# Substitutions in a minibinder against a Xanthomonadaceae DUF4426 protein

The site on this DUF4426 domain-containing protein from Xanthomonadaceae mixes apolar side chains with exposed charges. A binder must bury the former without stranding the latter. All structures and effects described here come from computation rather than experiment.

Target sequence: MTDVRACARPGLLVVACLALTSACSGAPSTPAASASSGQATAMPETTVLGDAEVSASVVPTRGLSAVVARRYGVEQARNRVLVLVSLTEDEAPQTAAVSGQARDLRGVAQVLSFREVQTDGFIDYVAVATATPPDTLRFELDVADTSGQRTTLRFSRDLAP

Starting 91-residue minibinder: EVFEIFFYFFLFFRRFRFRLLKIAKKGGGGLDPEELKKEAEKLFQEMLEEFLEEVPLDSEEQEQLFRIFYRQMQRSLRRIVRRVLRRARRR

This is the structural model for those sequences.
Amino acid sequence: MTDVRACARPGLLVVACLALTSACSGAPSTPAASASSGQATAMPETTVLGDAEVSASVVPTRGLSAVVARRYGVEQARNRVLVLVSLTEDEAPQTAAVSGQARDLRGVAQVLSFREVQTDGFIDYVAVATATPPDTLRFELDVADTSGQRTTLRFSRDLAP
Amino acid sequence: EVFEIFFYFFLFFRRFRFRLLKIAKKGGGGLDPEELKKEAEKLFQEMLEEFLEEVPLDSEEQEQLFRIFYRQMQRSLRRIVRRVLRRARRR
């Protein structure tokens, strides 16, 4: 069924309009804090590297569709997390050198082995981390471009049971 | 349980911008914003069909989030087009 446009017709954006009035009042609705602590953990972590942008995504593989899991060569499993890093400049993918580690709540580190995956002209650097939810993984990812500029992303992601 | 859908939106959005950039560069950077916007609208609908084949919306929450994403993309289309045109003209 390709009738997506019918589903999009109710353009009231009732939720968005109500959220806007709350935001206009200046009340910290904490959707950003809630998104940061839970739902926003699926959003990429980003930083700049020269004129380019680094994006890092952390996604439990059990939540990937079979098509997408196959695309990135990962197994859908409760104890596995996809770590996907990309470097873009002017909307175009760039090659990079990516390395890093994930540390669990007990302080146990695992070194992430990134491999390059090209899909539809994009370049992604993917690794798999192992974790037993619930847990929190602290990531330290090092990204270098071909000119030798480097940056480090440090962030945490909660893994729900 | 539905939080992976934001990852899919991220993948969609970056692919959309990249494909649109290629269209803008094929036009030699000479397309005006309205011409590129028409191409962007066409591309957006084609990519939505691809998206729904790869990412089934199996819950009411996923459908609701998808509708919000769809509406935001439509409302942002002019801004996206202008940004892509600026990038297409850069060295």

The binder meets the site mainly through the first of its four helices. Each step makes several binder substitutions in the reference, the best design so far, so explanations are inferences.

## Step 1: phenylalanine 3 to proline, phenylalanine 13 to alanine, arginine 79 to alanine

Binder Phe3, in the N-terminal loop, grazes target Ala42, while Phe13 and Arg79 have no steady partners. The predicted effect is neutral, and the reference stays. None of the replacements holds a contact, suggesting that these side chains contribute little.

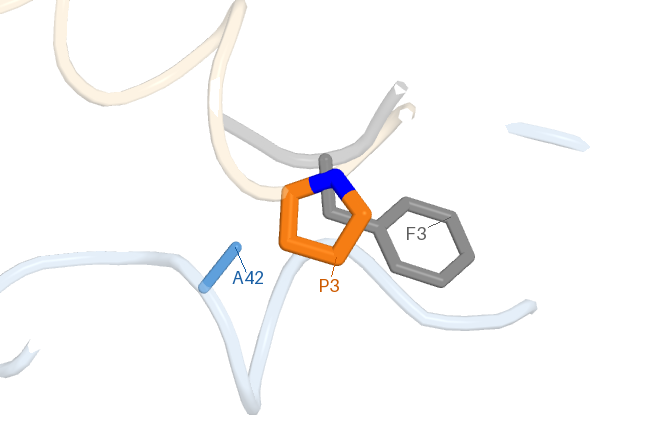
Phenylalanine 3 to proline near target Ala42, with the old side chain gray, the new one orange and target residues blue. In every panel, a dashed line is a polar contact in that particular model; only those that persist from model to model count as bonds in the text.

## Step 2: glutamate 4 to leucine, arginine 14 to phenylalanine, glutamine 45 to arginine, arginine 90 to glutamine

Binder Glu4 lies against target Val59 and Gly63, and Gln45 is free. Arg14 packs on target Phe122 and forms a salt bridge with Asp124, while Arg90 pairs with target Asp90. The predicted effect is strongly negative. No reliable binding arrangement emerges, possibly because two acidic target residues lose their partners.

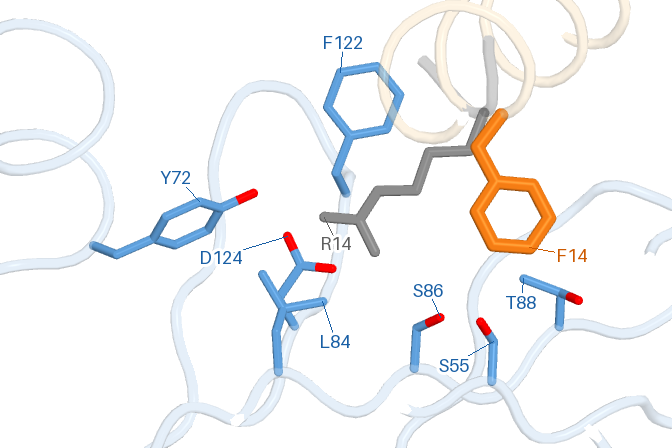
Arginine 14 to phenylalanine near target Phe122 and Asp124.

## Step 3: glutamate 4 to tryptophan, phenylalanine 66 to valine, tyrosine 70 to aspartate, arginine 87 to glutamate

Binder Glu4 touches target Val59 and Gly63, Arg87 pairs with target Asp90, and the two third-helix aromatics lack steady contacts. Together the substitutions have a negative predicted effect. Trp4 keeps only Gly63, and Glu87 sets a like charge beside target Asp90, a plausible source of repulsion.

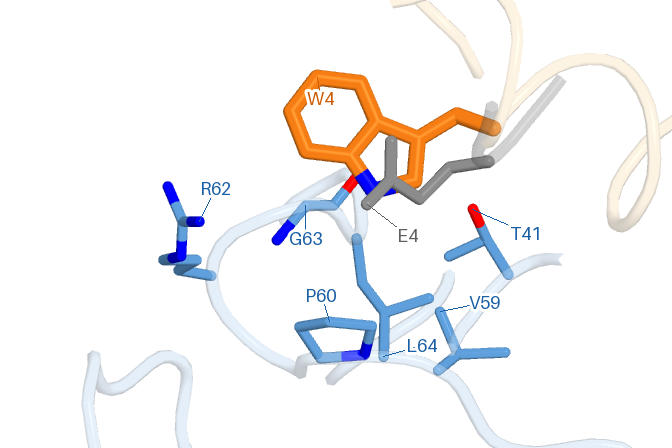
Glutamate 4 to tryptophan near target Val59 and Gly63.

## Step 4: phenylalanine 7 to arginine, leucine 52 to methionine, glutamine 64 to methionine, arginine 90 to lysine

Binder Phe7 nestles among target Ser57, Val59, Leu64 and Leu84, and Arg90 pairs with target Asp90. Positions 52 and 64 have no steady partners. Here the predicted effect is sharply negative, and the binder's placement becomes uncertain. Burying a charge in the largely apolar pocket around position 7 is probably costly.

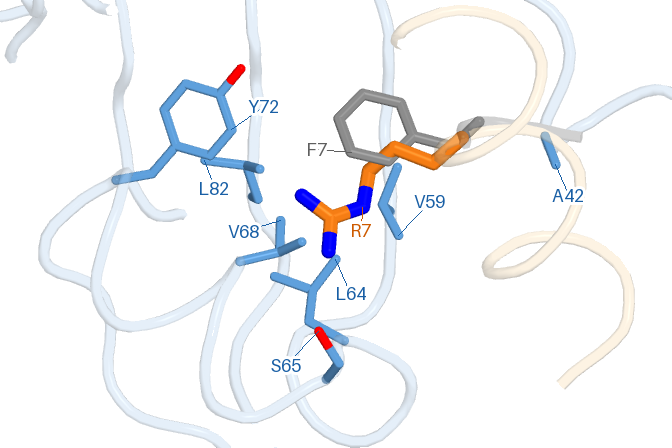
Phenylalanine 7 to arginine, overlaid on the reference pose, near target Val59 and Leu64.

## Step 5: glutamate 4 to aspartate, phenylalanine 7 to histidine, phenylalanine 66 to tyrosine

Binder Glu4 and Phe7 share target Val59, whereas Phe66 makes no lasting contact. A large negative effect is predicted, with no dependable pose. Histidine may be too small and polar for the pocket, although the shorter Asp4 could also contribute.

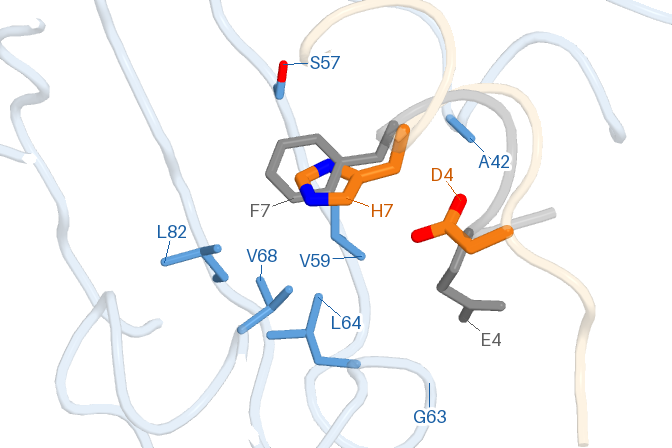
Phenylalanine 7 to histidine and glutamate 4 to aspartate, overlaid on the reference pose, near target Val59 and Leu64.

## Step 6: tyrosine 8 to glutamate, phenylalanine 18 to arginine, arginine 71 to glutamate

Binder Tyr8 hydrogen-bonds to the target Ser65 backbone and packs on Val68. Phe18 covers target Ala92, Pro93, Gly121 and Phe122, and the binder's Arg71 is free. The predicted effect is negative. Glu8 bonds to Ser65 but leaves Val68, and Arg18 bonds to the target Glu91 backbone but leaves Ala92 and Gly121. The new polar contacts, and binder Glu71 touching target Arg9, apparently fail to repay the lost packing.

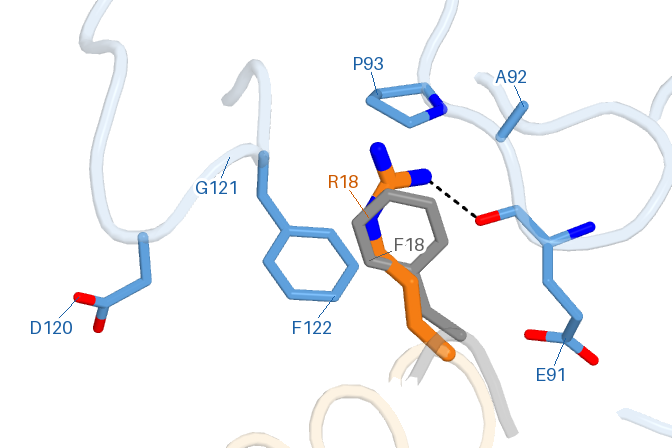
Phenylalanine 18 to arginine near target Glu91, Pro93 and Phe122.

## Step 7: phenylalanine 6 to valine, phenylalanine 7 to methionine, leucine 52 to isoleucine, arginine 90 to asparagine

Binder Phe6 rests on target Ala42 and Met43, Phe7 fills its pocket, Arg90 pairs with target Asp90, and Leu52 is free. This set has a strongly negative predicted effect. Val6 keeps its partners, but Asn90 has none and Met7 retains only target Val59. A flexible apolar chain seems a poor stand-in for the ring.

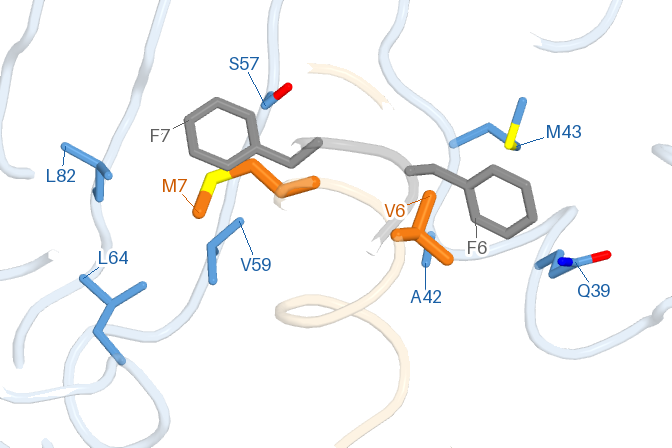
Phenylalanine 7 to methionine and phenylalanine 6 to valine near target Ala42, Met43 and Val59.

## Step 8: glutamate 4 to aspartate, phenylalanine 7 to tyrosine, arginine 17 to glutamate, arginine 67 to glutamine

Binder Glu4 and Phe7 flank target Val59, Arg17 pairs with target Glu91, and Arg67 brushes target Cys7. The effect is predicted to be strongly negative, and the complex cannot be modelled confidently. A buried hydroxyl on Tyr7 or repulsion between Glu17 and target Glu91 could be responsible.

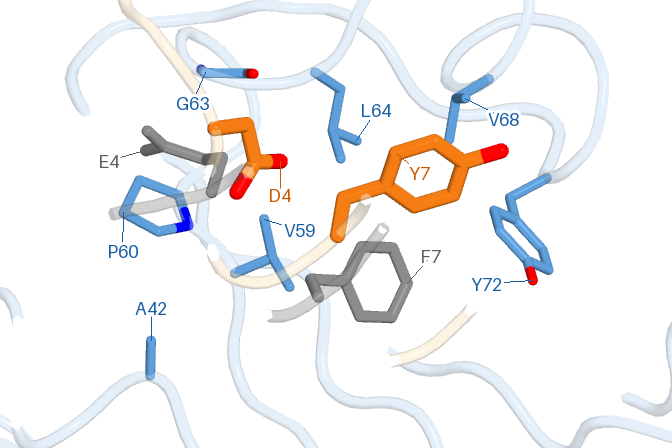
Phenylalanine 7 to tyrosine and glutamate 4 to aspartate near target Val59 and Leu64.

## Step 9: tyrosine 8 to phenylalanine, arginine 15 to valine, arginine 19 to tyrosine

Binder Tyr8 contacts target Ser65 and Val68. Arg15 and Arg19 both pair with target Asp120, though Arg15 also sits near the like-charged target Arg71. The predicted effect is markedly negative. Phe8 adds target Leu64 but loses the hydrogen bond. Val15 and Tyr19 touch Asp120, the latter bonding to its backbone, yet neither offsets its charge, which may be the main cost.

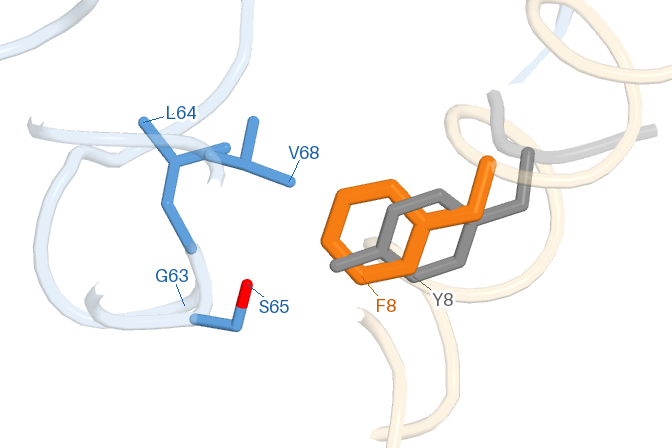
Tyrosine 8 to phenylalanine near target Leu64, Ser65 and Val68.

## Step 10: phenylalanine 3 to proline, glutamine 72 to glutamate, arginine 87 to isoleucine

Binder Phe3 skims target Ala42, Gln72 is free, and Arg87 pairs with target Asp90. The predicted effect is positive, and this variant becomes the reference. The binder shifts, with Pro3 grazing Ala42, Glu72 grazing target Leu20 and Ile87 packing on Asp90 without a salt bridge. These contacts do not explain the gain.

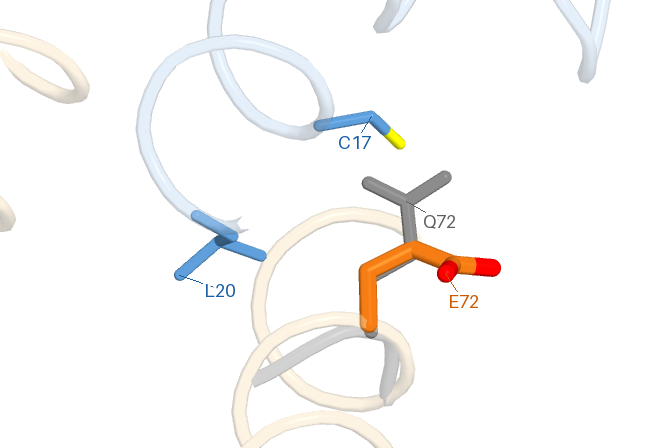
Glutamine 72 to glutamate near target Cys17 and Leu20.

## Step 11: phenylalanine 6 to valine, arginine 19 to lysine, glutamate 50 to arginine

Binder Phe6 now rests on target Ala42 alone, Arg19 pairs with target Asp120, and Glu50 is free. With a neutral predicted effect, the reference is unchanged. Val6 keeps Ala42, suggesting that no ring is needed here. Lys19 loses the salt bridge at no evident net cost.

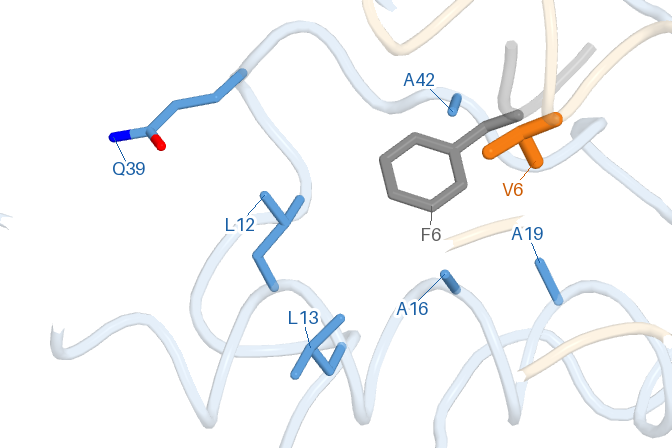
Phenylalanine 6 to valine near target Gln39 and Ala42.

## Step 12: tyrosine 8 to tryptophan, arginine 83 to tyrosine, arginine 90 to alanine

Binder Tyr8 contacts target Ser65 and Val68, while Arg83 and Arg90 pair with target Glu91 and Asp90, respectively. The predicted effect is negligible, so the reference stands. Trp8 trades the hydrogen bond for packing on target Leu64, Tyr83 leans on Asp90, and Ala90 makes no contact. Binder Arg79 takes over the bridge to Glu91, perhaps compensating.

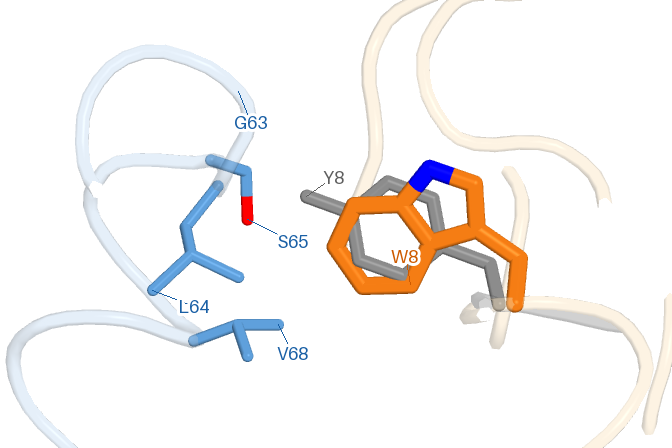
Tyrosine 8 to tryptophan near target Leu64 and Val68.

## Step 13: phenylalanine 6 to leucine, arginine 15 to methionine, phenylalanine 51 to leucine, leucine 65 to isoleucine

Binder Phe6 touches target Ala42, and Arg15 lies near target Arg71, no longer bridging to Asp120. Positions 51 and 65 lack steady partners. A positive effect is predicted, and all four substitutions enter the reference. Leu6 reaches target Pro31, Ala42 and Met43, while Met15 packs on target Thr119 and Phe122. Binder Leu11 gains target Tyr72, and Lys22 bonds to the Asp120 backbone. Broader packing and relief of repulsion probably both help.

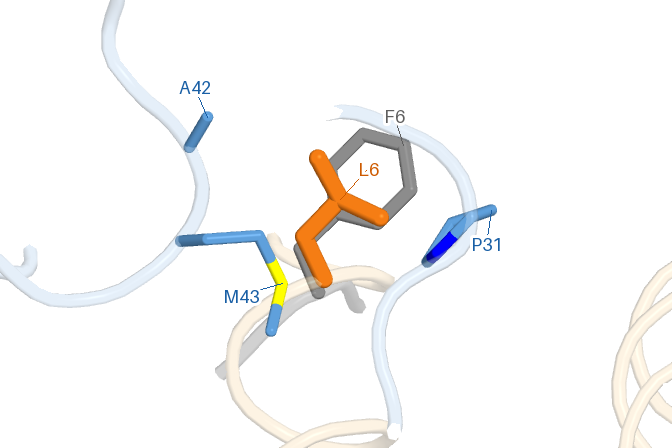
Phenylalanine 6 to leucine near target Pro31, Ala42 and Met43.

## Step 14: phenylalanine 9 to leucine, phenylalanine 10 to tyrosine, phenylalanine 69 to threonine, arginine 71 to tyrosine

Binder Phe9 packs on target Pro31 and Met43, and Phe10 on target Pro44 and Ser55. Binder positions 69 and 71 are free. The predicted effect is negative. Leu9 loses its partners, and Tyr10 exchanges Ser55 for a hydrogen bond to target Ser86. Binder Phe7 also slips off target Leu84, suggesting a less well-seated helix.

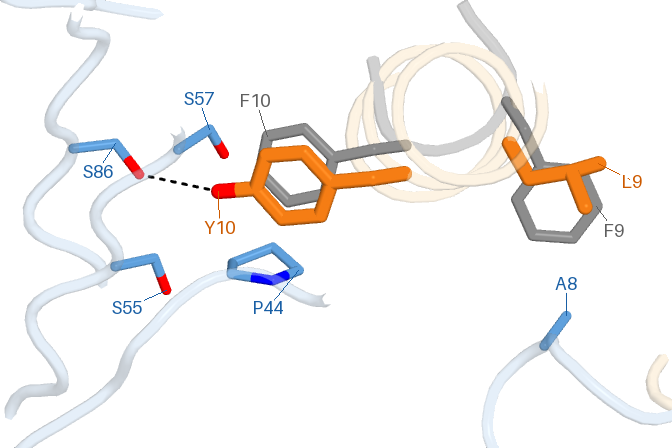
Phenylalanine 10 to tyrosine and phenylalanine 9 to leucine near target Pro44, Ser55 and Ser86.

## Step 15: tyrosine 8 to phenylalanine, glutamate 54 to aspartate, tyrosine 70 to leucine, arginine 91 to lysine

Binder Tyr8 and Glu54 both bond to target Ser65, and Glu54 also touches target Val67 and pairs with Arg71. Tyr70 now packs on target Val14 and Cys17, while Arg91 is free. This combination gives a negative predicted effect. Phe8 packs without the hydrogen bond, Leu70 only brushes target Leu13, and Asp54 loses the salt bridge, probably for lack of reach.

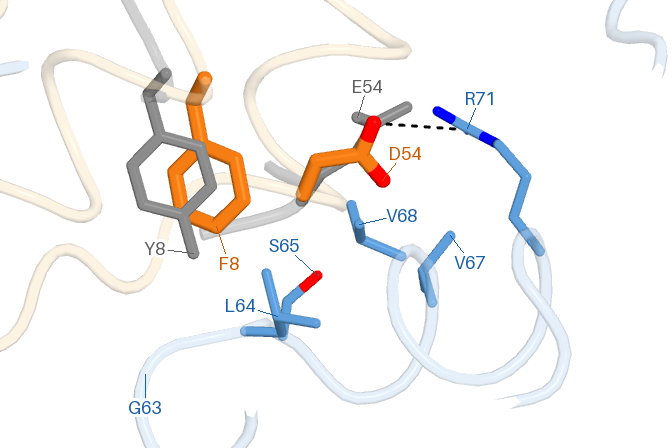
Tyrosine 8 to phenylalanine and glutamate 54 to aspartate near target Ser65, Val67 and Arg71.

## Step 16: glutamate 4 to aspartate, phenylalanine 7 to tryptophan, glutamate 72 to aspartate, serine 76 to asparagine

Binder Glu4 touches target Val59 and Gly63, Phe7 occupies its pocket, Glu72 skims target Pro28 and Ser29, and Ser76 is free. The predicted effect is negative. Trp7 bonds to target Ser57 and reaches Val68 and Leu82 but loses Leu84. Asp4 moves to target Ala42, and Asp72 and Asn76 lie near target Leu20. The larger ring may displace the helix, since binder Phe10 and Leu11 also lose contacts.

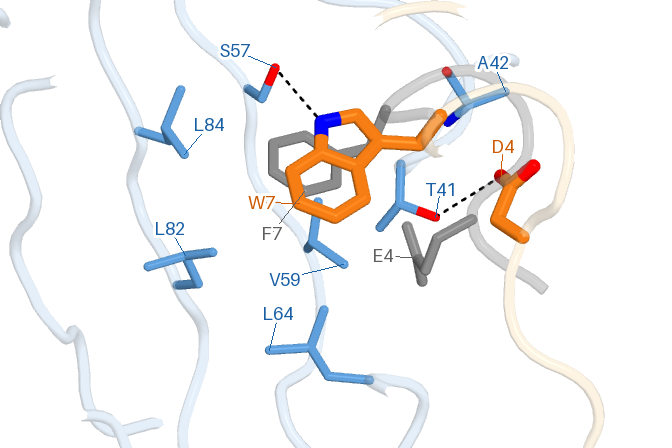
Phenylalanine 7 to tryptophan and glutamate 4 to aspartate near target Ala42, Ser57 and Leu84.

## The resulting design

The best design is that of step 13, which also carries the substitutions of step 10. It is predicted to be far better than the start, with a confidently modelled interface.

Final sequence: EVPEILFYFFLFFRMFRFRLLKIAKKGGGGLDPEELKKEAEKLFQEMLEELLEEVPLDSEEQEQIFRIFYREMQRSLRRIVRRVLRIARRR

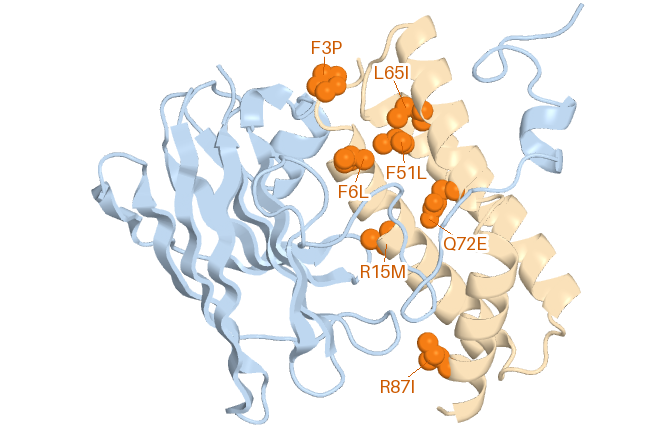
The final complex, with the target pale blue, the binder pale orange and side chains that differ from the start as orange spheres.

## What the predictions favor

No substitution is tested alone, so these preferences are inferred. The first helix carries the interface, and the clearest preference is for binder Phe7 among target Val59, Leu64 and Leu84. Every variant replacing it, or replacing Glu4, fares worse. The predictions also favor phenylalanine at binder positions 9, 10 and 18, tyrosine or tryptophan at 8, leucine at 6 and methionine at 15.

Around this apolar core, they favor binder Arg14 facing target Asp124, Arg17 facing Glu91, and Glu54 reaching Arg71. The salt bridges from binder positions 19, 83, 87 and 90 appear individually dispensable. They disfavor polar side chains in the position 7 pocket, acidic residues beside target Asp90 or Glu91, and removing every positive charge facing target Asp120.